# Design review: a minibinder for a DUF11 domain-containing protein

Target, a DUF11 domain-containing protein from Thermomonosporaceae: MRTLTVTTLAAAGLLCLAPNAGATRAGSHLTVTGQASHLRPAVGEVETVRWTVTNTGDGHLDHVRLITSVPTGWTVKDGPGCTHVAANLRCELGGLDAGRRVSVDVPMVVRKPLGPVQLRAWAAGSVGRLNVPGPETAFQVIVVARR

Starting minibinder: QKPLSLEDQVKHDRIIVLGNKISKAGKNASKEDIKEFLQIYDELAKSDHPQNQELADDLKDFYKKFKKLLKQ

Here is the predicted structure of the unmutated complex.
């Protein structure tokens, strides 16, 4: 049952004609930050990205989930209960009170090609049937040759 | 009632993130982001699942607007 959520997103999109009101409210409830274990991982090494989801709003969020892309060719090692969904992992993180945060570590075996790779994630939560999306976060690491 | 697959749940979350990002950027929106939005929309619209059809119906005006942005 997602009709109310879609209606709210549609209204927020239409409210962008009134400057920033809808987009600001939608972006103010969740943030995602990421930290890679290596900024220059070598092929064959394990790159662990810690994704931290913070509830920056003033109310409780249900069903907080983190979605992160897996770079082409990299393999996810066994870890926290995340599910592969196409080229992404989806990690169900549960409820998250205002001002609190939760982290998930995503260990991956680094593969070719060498050079820059984008690591990115986004999150969403729920208030009743309303989806509360957060903005996408991305950062770069540089894959280097096996040592 | 049949629950959404995990793949469809990710599509539902992703298309909303993209819609907000494109709307915020306006004329400066990434063509890649717009193409991804339109692709997910098409998948939802042709799905037999009522919740996918409902989301596509709710996003129809955004779909039309963003399609025009891509052609400019």
């Amino acid at each position: 049952m997602r009709t109310l959520t879609v209606t709210t997103l549609a209204a927020a999109g239409l409210l962008c004609l009134a400057p920033n009101a809808g987009a600001t409210r939608a972006g103010s409830h969740l943030t995602v930050t990421g930290q890679a274990s290596h900024l220059r991982p070598a092929v064959g090494e394990v790159e662990t990205v810690r994704w931290t989801v913070t509830n920056t709003g003033d109310g409780h969020l249900d069903h907080v989930r983190l979605i992160t892309s897996v770079p082409t060719g990299w393999t996810v090692k066994d870890g926290p209960g995340c599910t592969h969904v196409a080229a992404n992992l989806r990690c169900e993180l549960g409820g998250l009170d205002a001002g609190r945060r939760v982290s998930v570590d995503v260990p991956m075996v680094v593969r070719k090609p060498l050079g820059p790779v984008q690591l990115r994630a986004w999150a969403a939560g729920s208030v009743g049937r309303l989806n509360v999306p957060g903005p996408e976060t991305a950062f770069q690491v540089i894959v280097v040759a096996r040592r | 009632q049949k629950p959404l697959s995990l793949e469809d749940q990710v599509k539902h979350d992703r298309i909303i993130v993209l819609g907000n990002k494109i709307s915020k950027a306006g004329k400066n929106a990434s063509k890649e982001d717009i193409k991804e939005f339109l692709q997910i929309y098409d998948e939802l619209a042709k799905s037999d699942h009522p919740q996918n059809q409902e989301l596509a119906d709710d996003l129809k005006d955004f779909y039309k607007k963003f399609k025009k942005l891509l052609k400019q």

All structures and binding outcomes here were computed, and none was tested experimentally.

## 1. Binder position 13

With valine in place of Asp13, the binder was predicted to perform far better against the target than the starting design, which had no reliable binding pose. Val13, on helix 1, rested against target Ile67 and Ala124. This nonpolar patch probably suited valine better than a carboxylate, which is costly to bury. The variant became the baseline.

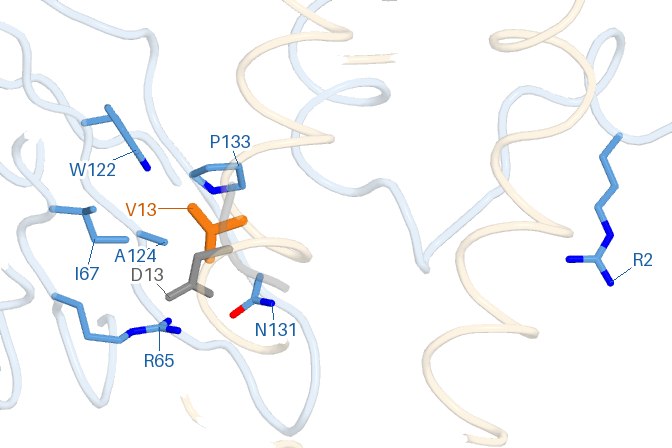
Valine (orange) in place of Asp13 (gray), with target residues including Ile67 and Ala124 in blue. Dashes in these pictures mark polar contacts in a single prediction; the text follows the consensus of the predictions, so the two can differ.

## 2. Binder position 17

Threonine in place of Val17 appeared highly detrimental to predicted binding. Val17, on helix 1, had contacted target Trp122, Pro133 and Glu136, but the variant could not be placed reliably. Threonine nearly matches valine in shape, so its hydroxyl was the likely liability beside the tryptophan and proline rings. Val17 stayed.

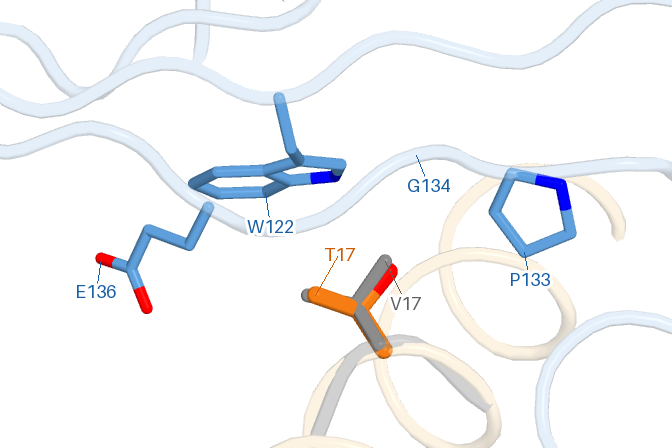
Threonine in place of Val17, overlaid on the earlier pose beside target Trp122, Pro133 and Glu136.

## 3. Binder position 13

For alanine in place of Val13, the computed change in binding was a large decrease. The pose that had set valine against target Ile67 and Ala124 gave way to no dependable alternative. A lone methyl group was probably too small to fill the space, and valine was kept.

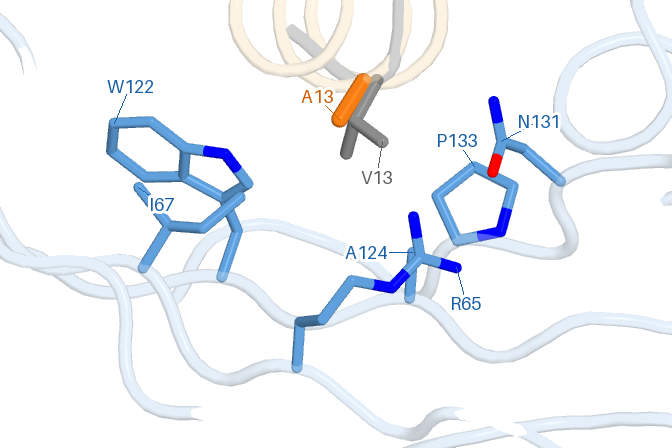
Alanine in place of Val13, overlaid on the earlier pose near target Ile67 and Ala124.

## 4. Binder positions 9 and 14

With leucine in place of Gln9 and methionine in place of Arg14, predicted binding was far worse than the baseline's. On helix 1, Gln9 had hydrogen-bonded to target Arg90, while Arg14 had lain against target Trp122 and formed a salt bridge with target Glu136. Nonpolar replacements could not supply those polar interactions, which may explain why no clear pose emerged. Neither substitution could be blamed alone, and both were dropped.

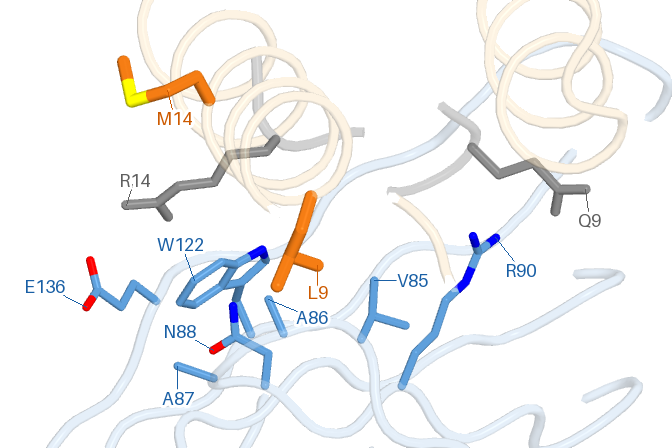
Leucine in place of Gln9 and methionine in place of Arg14, with target Arg90, Trp122 and Glu136.

## 5. Binder position 13

The complex with asparagine in place of Val13 was predicted to be far less tight than the baseline, and its geometry was uncertain. Asparagine is neutral, suggesting that polarity even without charge was unwelcome where valine had met target Ile67 and Ala124. The baseline stood.

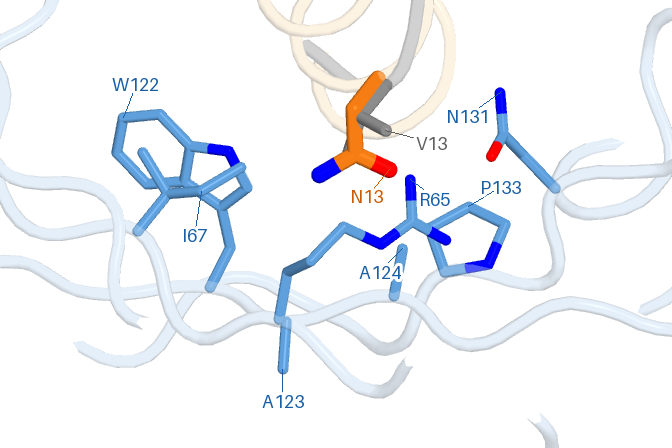
Asparagine in place of Val13, overlaid on the earlier pose near target Ile67 and Ala124.

## 6. Binder position 17

The form with isoleucine in place of Val17 was predicted to perform far worse than the baseline. Valine had fitted against target Trp122, Pro133 and Glu136, whereas isoleucine yielded no trustworthy pose. Together with the threonine result, this suggested a site sensitive to bulk as well as polarity. Val17 was retained.

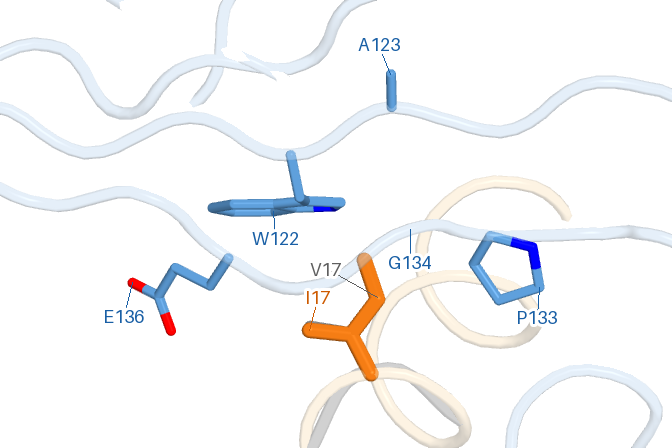
Isoleucine in place of Val17, overlaid on the earlier pose beside target Trp122 and Pro133.

## 7. Binder position 39

Lysine in place of Gln39 appeared beneficial to predicted binding and entered the baseline. Neither side chain at this helix 2 position touched the target consistently, and elsewhere binder Asn20 lost its contact with target Leu14. The contacts did not explain the gain.

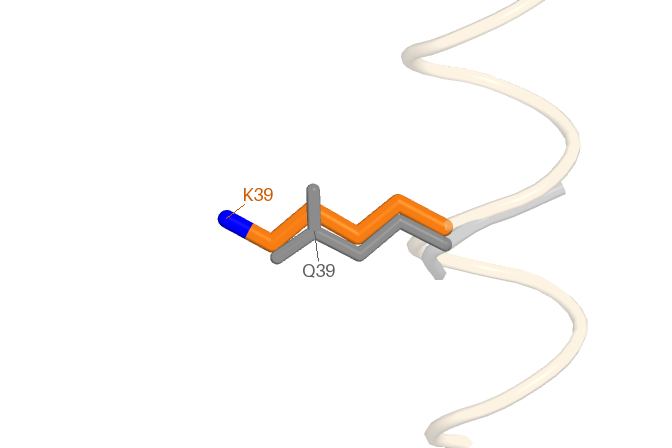
Lysine in place of Gln39, with no target residue near enough to show.

## 8. Binder position 13

Aspartate in place of Val13 brought a large decrease in computed binding. Restoring the starting residue removed valine's packing against target Ile67 and Ala124 and again left the pose unresolved, even with binder Lys39 present. This fitted a penalty for burying charge, and Val13 remained.

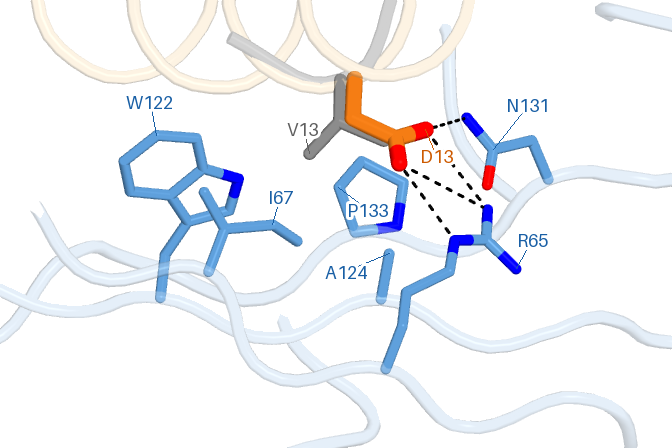
Aspartate in place of Val13, with target Arg65, Ile67 and Ala124.

## 9. Binder position 6

Modelled binding with tyrosine in place of Leu6 was far worse than that of the baseline. Leu6, on helix 1, had leaned on target Arg90, and the variant had no reliable placement. The larger, rigid ring may not have fitted there. Leucine was kept.

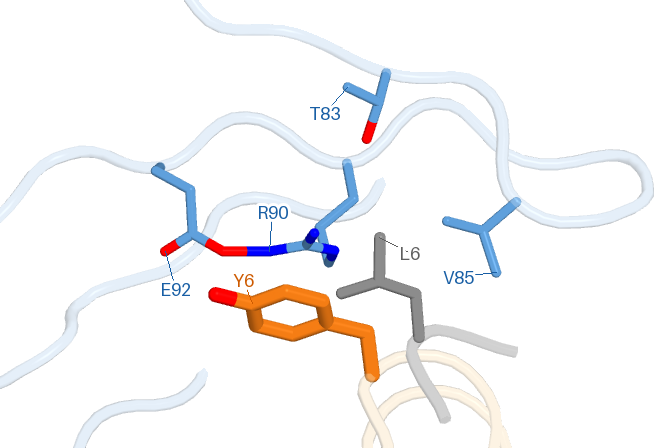
Tyrosine in place of Leu6, with target Thr83, Val85 and Arg90.

## 10. Binder position 9

The complex with glutamate in place of Gln9 was predicted to be tighter than the baseline. Glutamine's hydrogen bond to target Arg90 gave way to salt bridges with target Arg65 and Arg90, and the pose shifted. Glutamate likely helped by keeping the same reach while adding a complementary charge. It was carried forward.

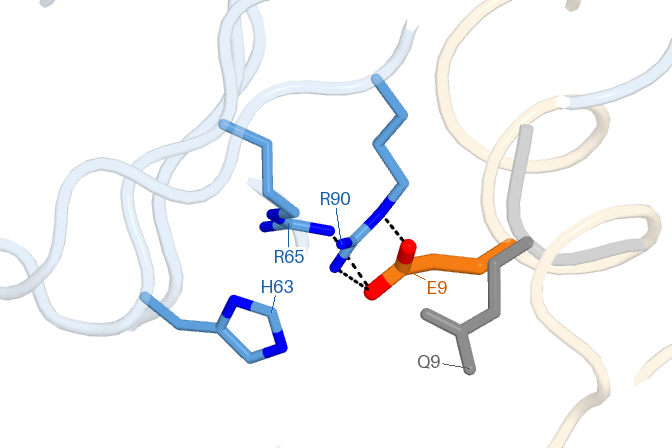
Glutamate in place of Gln9, with target His63, Arg65 and Arg90.

## 11. Binder positions 14 and 51

With lysine in place of Arg14 and aspartate in place of Gln51, the binder was predicted to perform far worse than the baseline. No credible pose remained. Binder Arg14 had engaged target Trp122 and Glu136, while Gln51, on helix 3, had only grazed target Arg129. Lysine keeps the charge but lacks arginine's flat guanidinium group, a plausible loss beside an aromatic ring. The step did not separate the substitutions, and neither was kept.

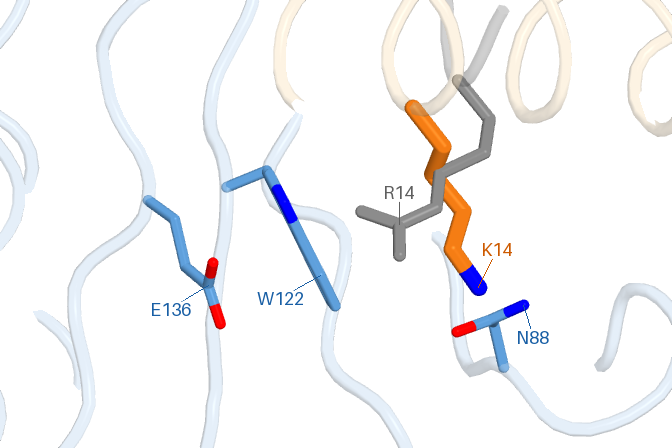
Lysine in place of Arg14, with target Asn88, Trp122 and Glu136.

## 12. Binder position 9

Serine in place of Glu9 appeared highly detrimental to modelled binding. Glutamate had paired with target Arg65 and Arg90, and without it the pose was uncertain. Since neutral glutamine had supported a pose, serine probably suffered from short reach as well as lost charge. Glu9 stayed.

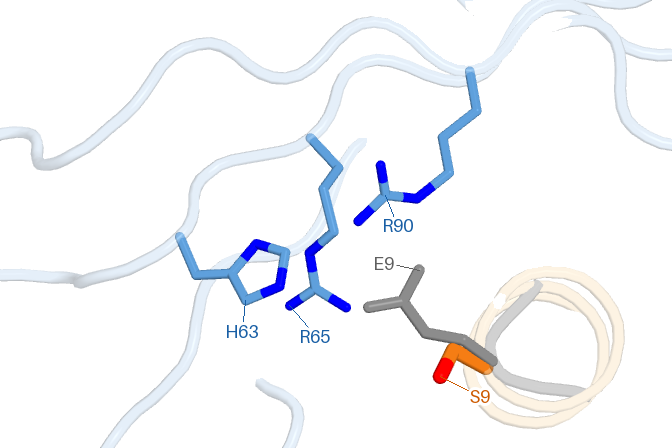
Serine in place of Glu9, overlaid on the earlier pose near target Arg65 and Arg90.

## 13. Binder positions 9 and 62

Alanine in place of Glu9, with valine in place of Phe62, gave a large decrease in predicted binding. The variant could not be positioned reliably and was set aside. Phe62, on helix 3, had made no consistent target contact, so losing glutamate's salt bridges to target Arg65 and Arg90 was the likelier cause, though this step did not isolate it.

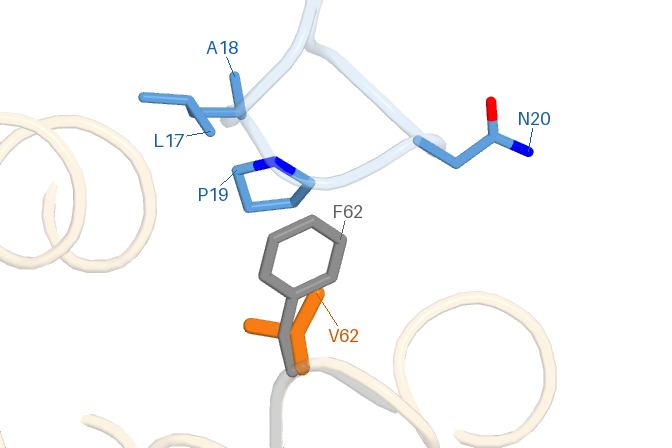
Valine in place of Phe62, overlaid on the earlier pose near target Leu17 and Pro19.

## 14. Binder position 62

Predicted binding with leucine in place of Phe62 was on a par with the baseline's. The pose moved, and leucine met target Leu17, whereas phenylalanine had lacked a steady partner. The added nonpolar contact brought no evident advantage, and Phe62 remained.

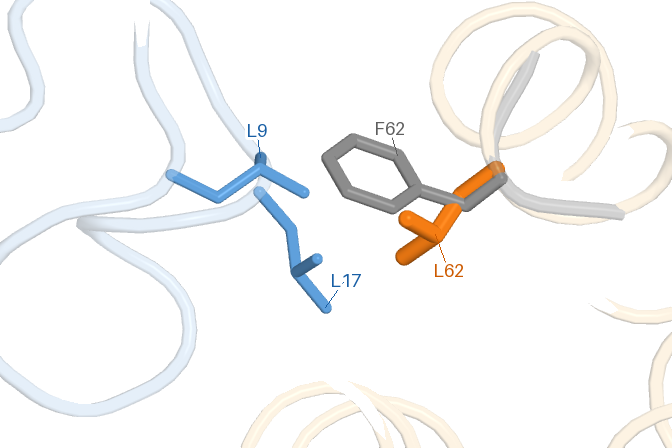
Leucine in place of Phe62, with the old binder overlaid on the new pose near target Leu9 and Leu17.

## 15. Binder position 1

The complex with asparagine in place of Gln1 was predicted to be about as tight as the baseline. Although the pose shifted, neither amide at this terminal loop position held a target contact. The substitution was not adopted.

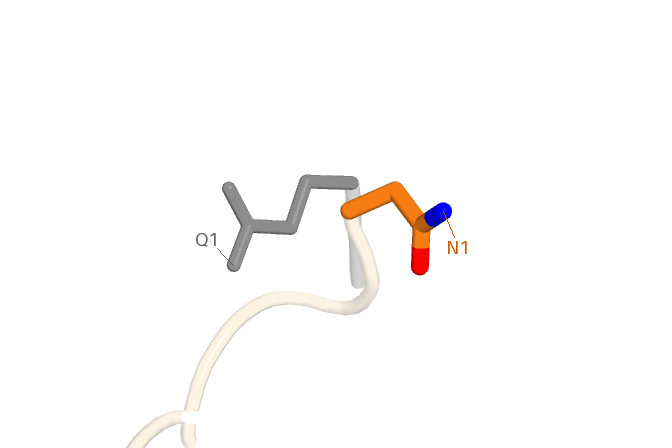
Asparagine in place of Gln1, with the old binder overlaid on the new pose and no target residue near enough to show.

## 16. Binder positions 30 and 55

The form with alanine in place of Ser30 and tyrosine in place of Leu55 was predicted to perform better than the baseline. Loop position 30 had no lasting target contact before or after. On helix 3, Leu55 had also lacked one, but Tyr55 hydrogen-bonded to target Asn131 in a shifted pose. Tyrosine's reach and hydroxyl offered a plausible explanation, though Ala30 may also have contributed. Both were carried forward.

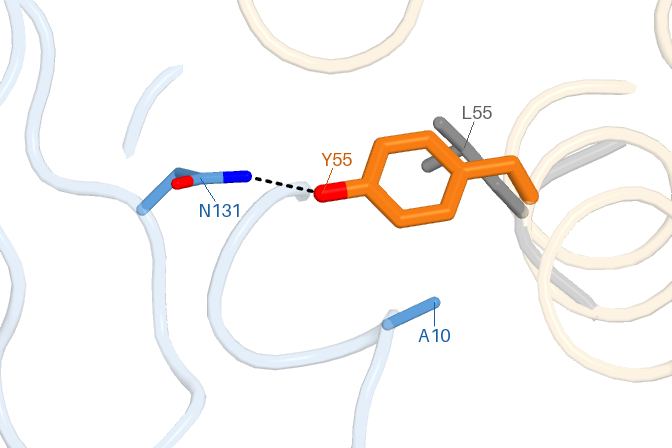
Tyrosine in place of Leu55, with the old binder overlaid on the new pose near target Ala10 and Asn131.

## 17. Binder position 59

Alanine in place of Leu59 appeared inconsequential for predicted binding. Leu59, on helix 3, had no persistent target contact, and alanine only brushed target Leu17 as the pose moved. The position seemed peripheral, and the baseline was unchanged.

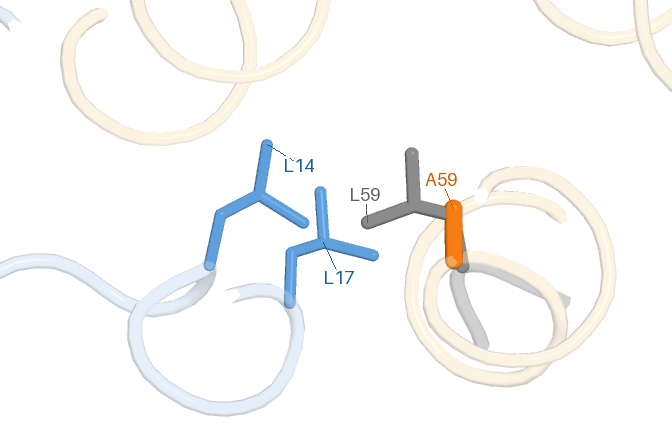
Alanine in place of Leu59, with target Leu14 and Leu17.

## The resulting design

The best design came from step 16 and carried Glu9, Val13, Ala30, Lys39 and Tyr55. It was predicted to bind far better than the start, with a confidently modelled interface.

Final sequence: QKPLSLEDEVKHVRIIVLGNKISKAGKNAAKEDIKEFLKIYDELAKSDHPQNQEYADDLKDFYKKFKKLLKQ

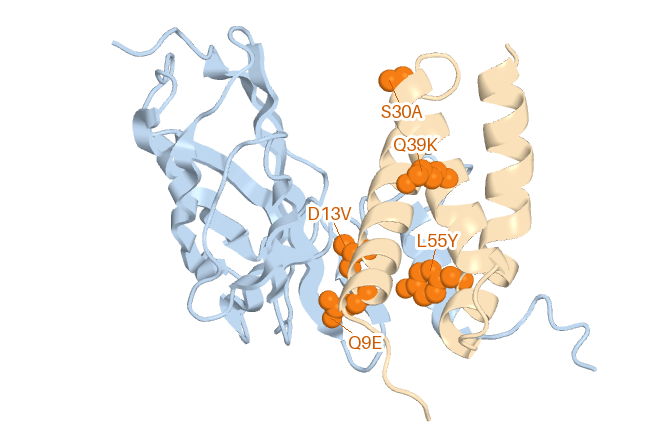
The final complex, with the target pale blue, the binder pale orange and side chains that differ from the start as orange spheres.

## What the predictions favored

Binder helix 1 carried most of the interface. At its nonpolar center, Val13 met target Ile67, Ala124 and Asn131, and Val17 met target Trp122. The predictions favored valine at both positions. On the same helix, Glu7 contacted target Val85, Val10 contacted target Ile67 and Val85, and Ile16 contacted target Pro133, though these positions were never varied.

Complementary charges flanked that center, with binder Glu9 reaching target Arg65 and Arg90, and binder Arg14 lying against target Trp122 while pairing with target Glu136. Binder Leu6 also rested on target Arg90. Helix 3 added Tyr55's hydrogen bond to target Asn131 and Phe62's contact with target Pro19, and it tolerated leucine at 62 or alanine at 59.

The predictions argued against alanine, asparagine or aspartate at binder position 13, threonine or isoleucine at 17, tyrosine at 6 and a short side chain at 9. Replacing Arg14 also looked risky, although it was tried only alongside other substitutions. Overall, they favored closely sized nonpolar side chains at the center and long, charge-matched ones on either side.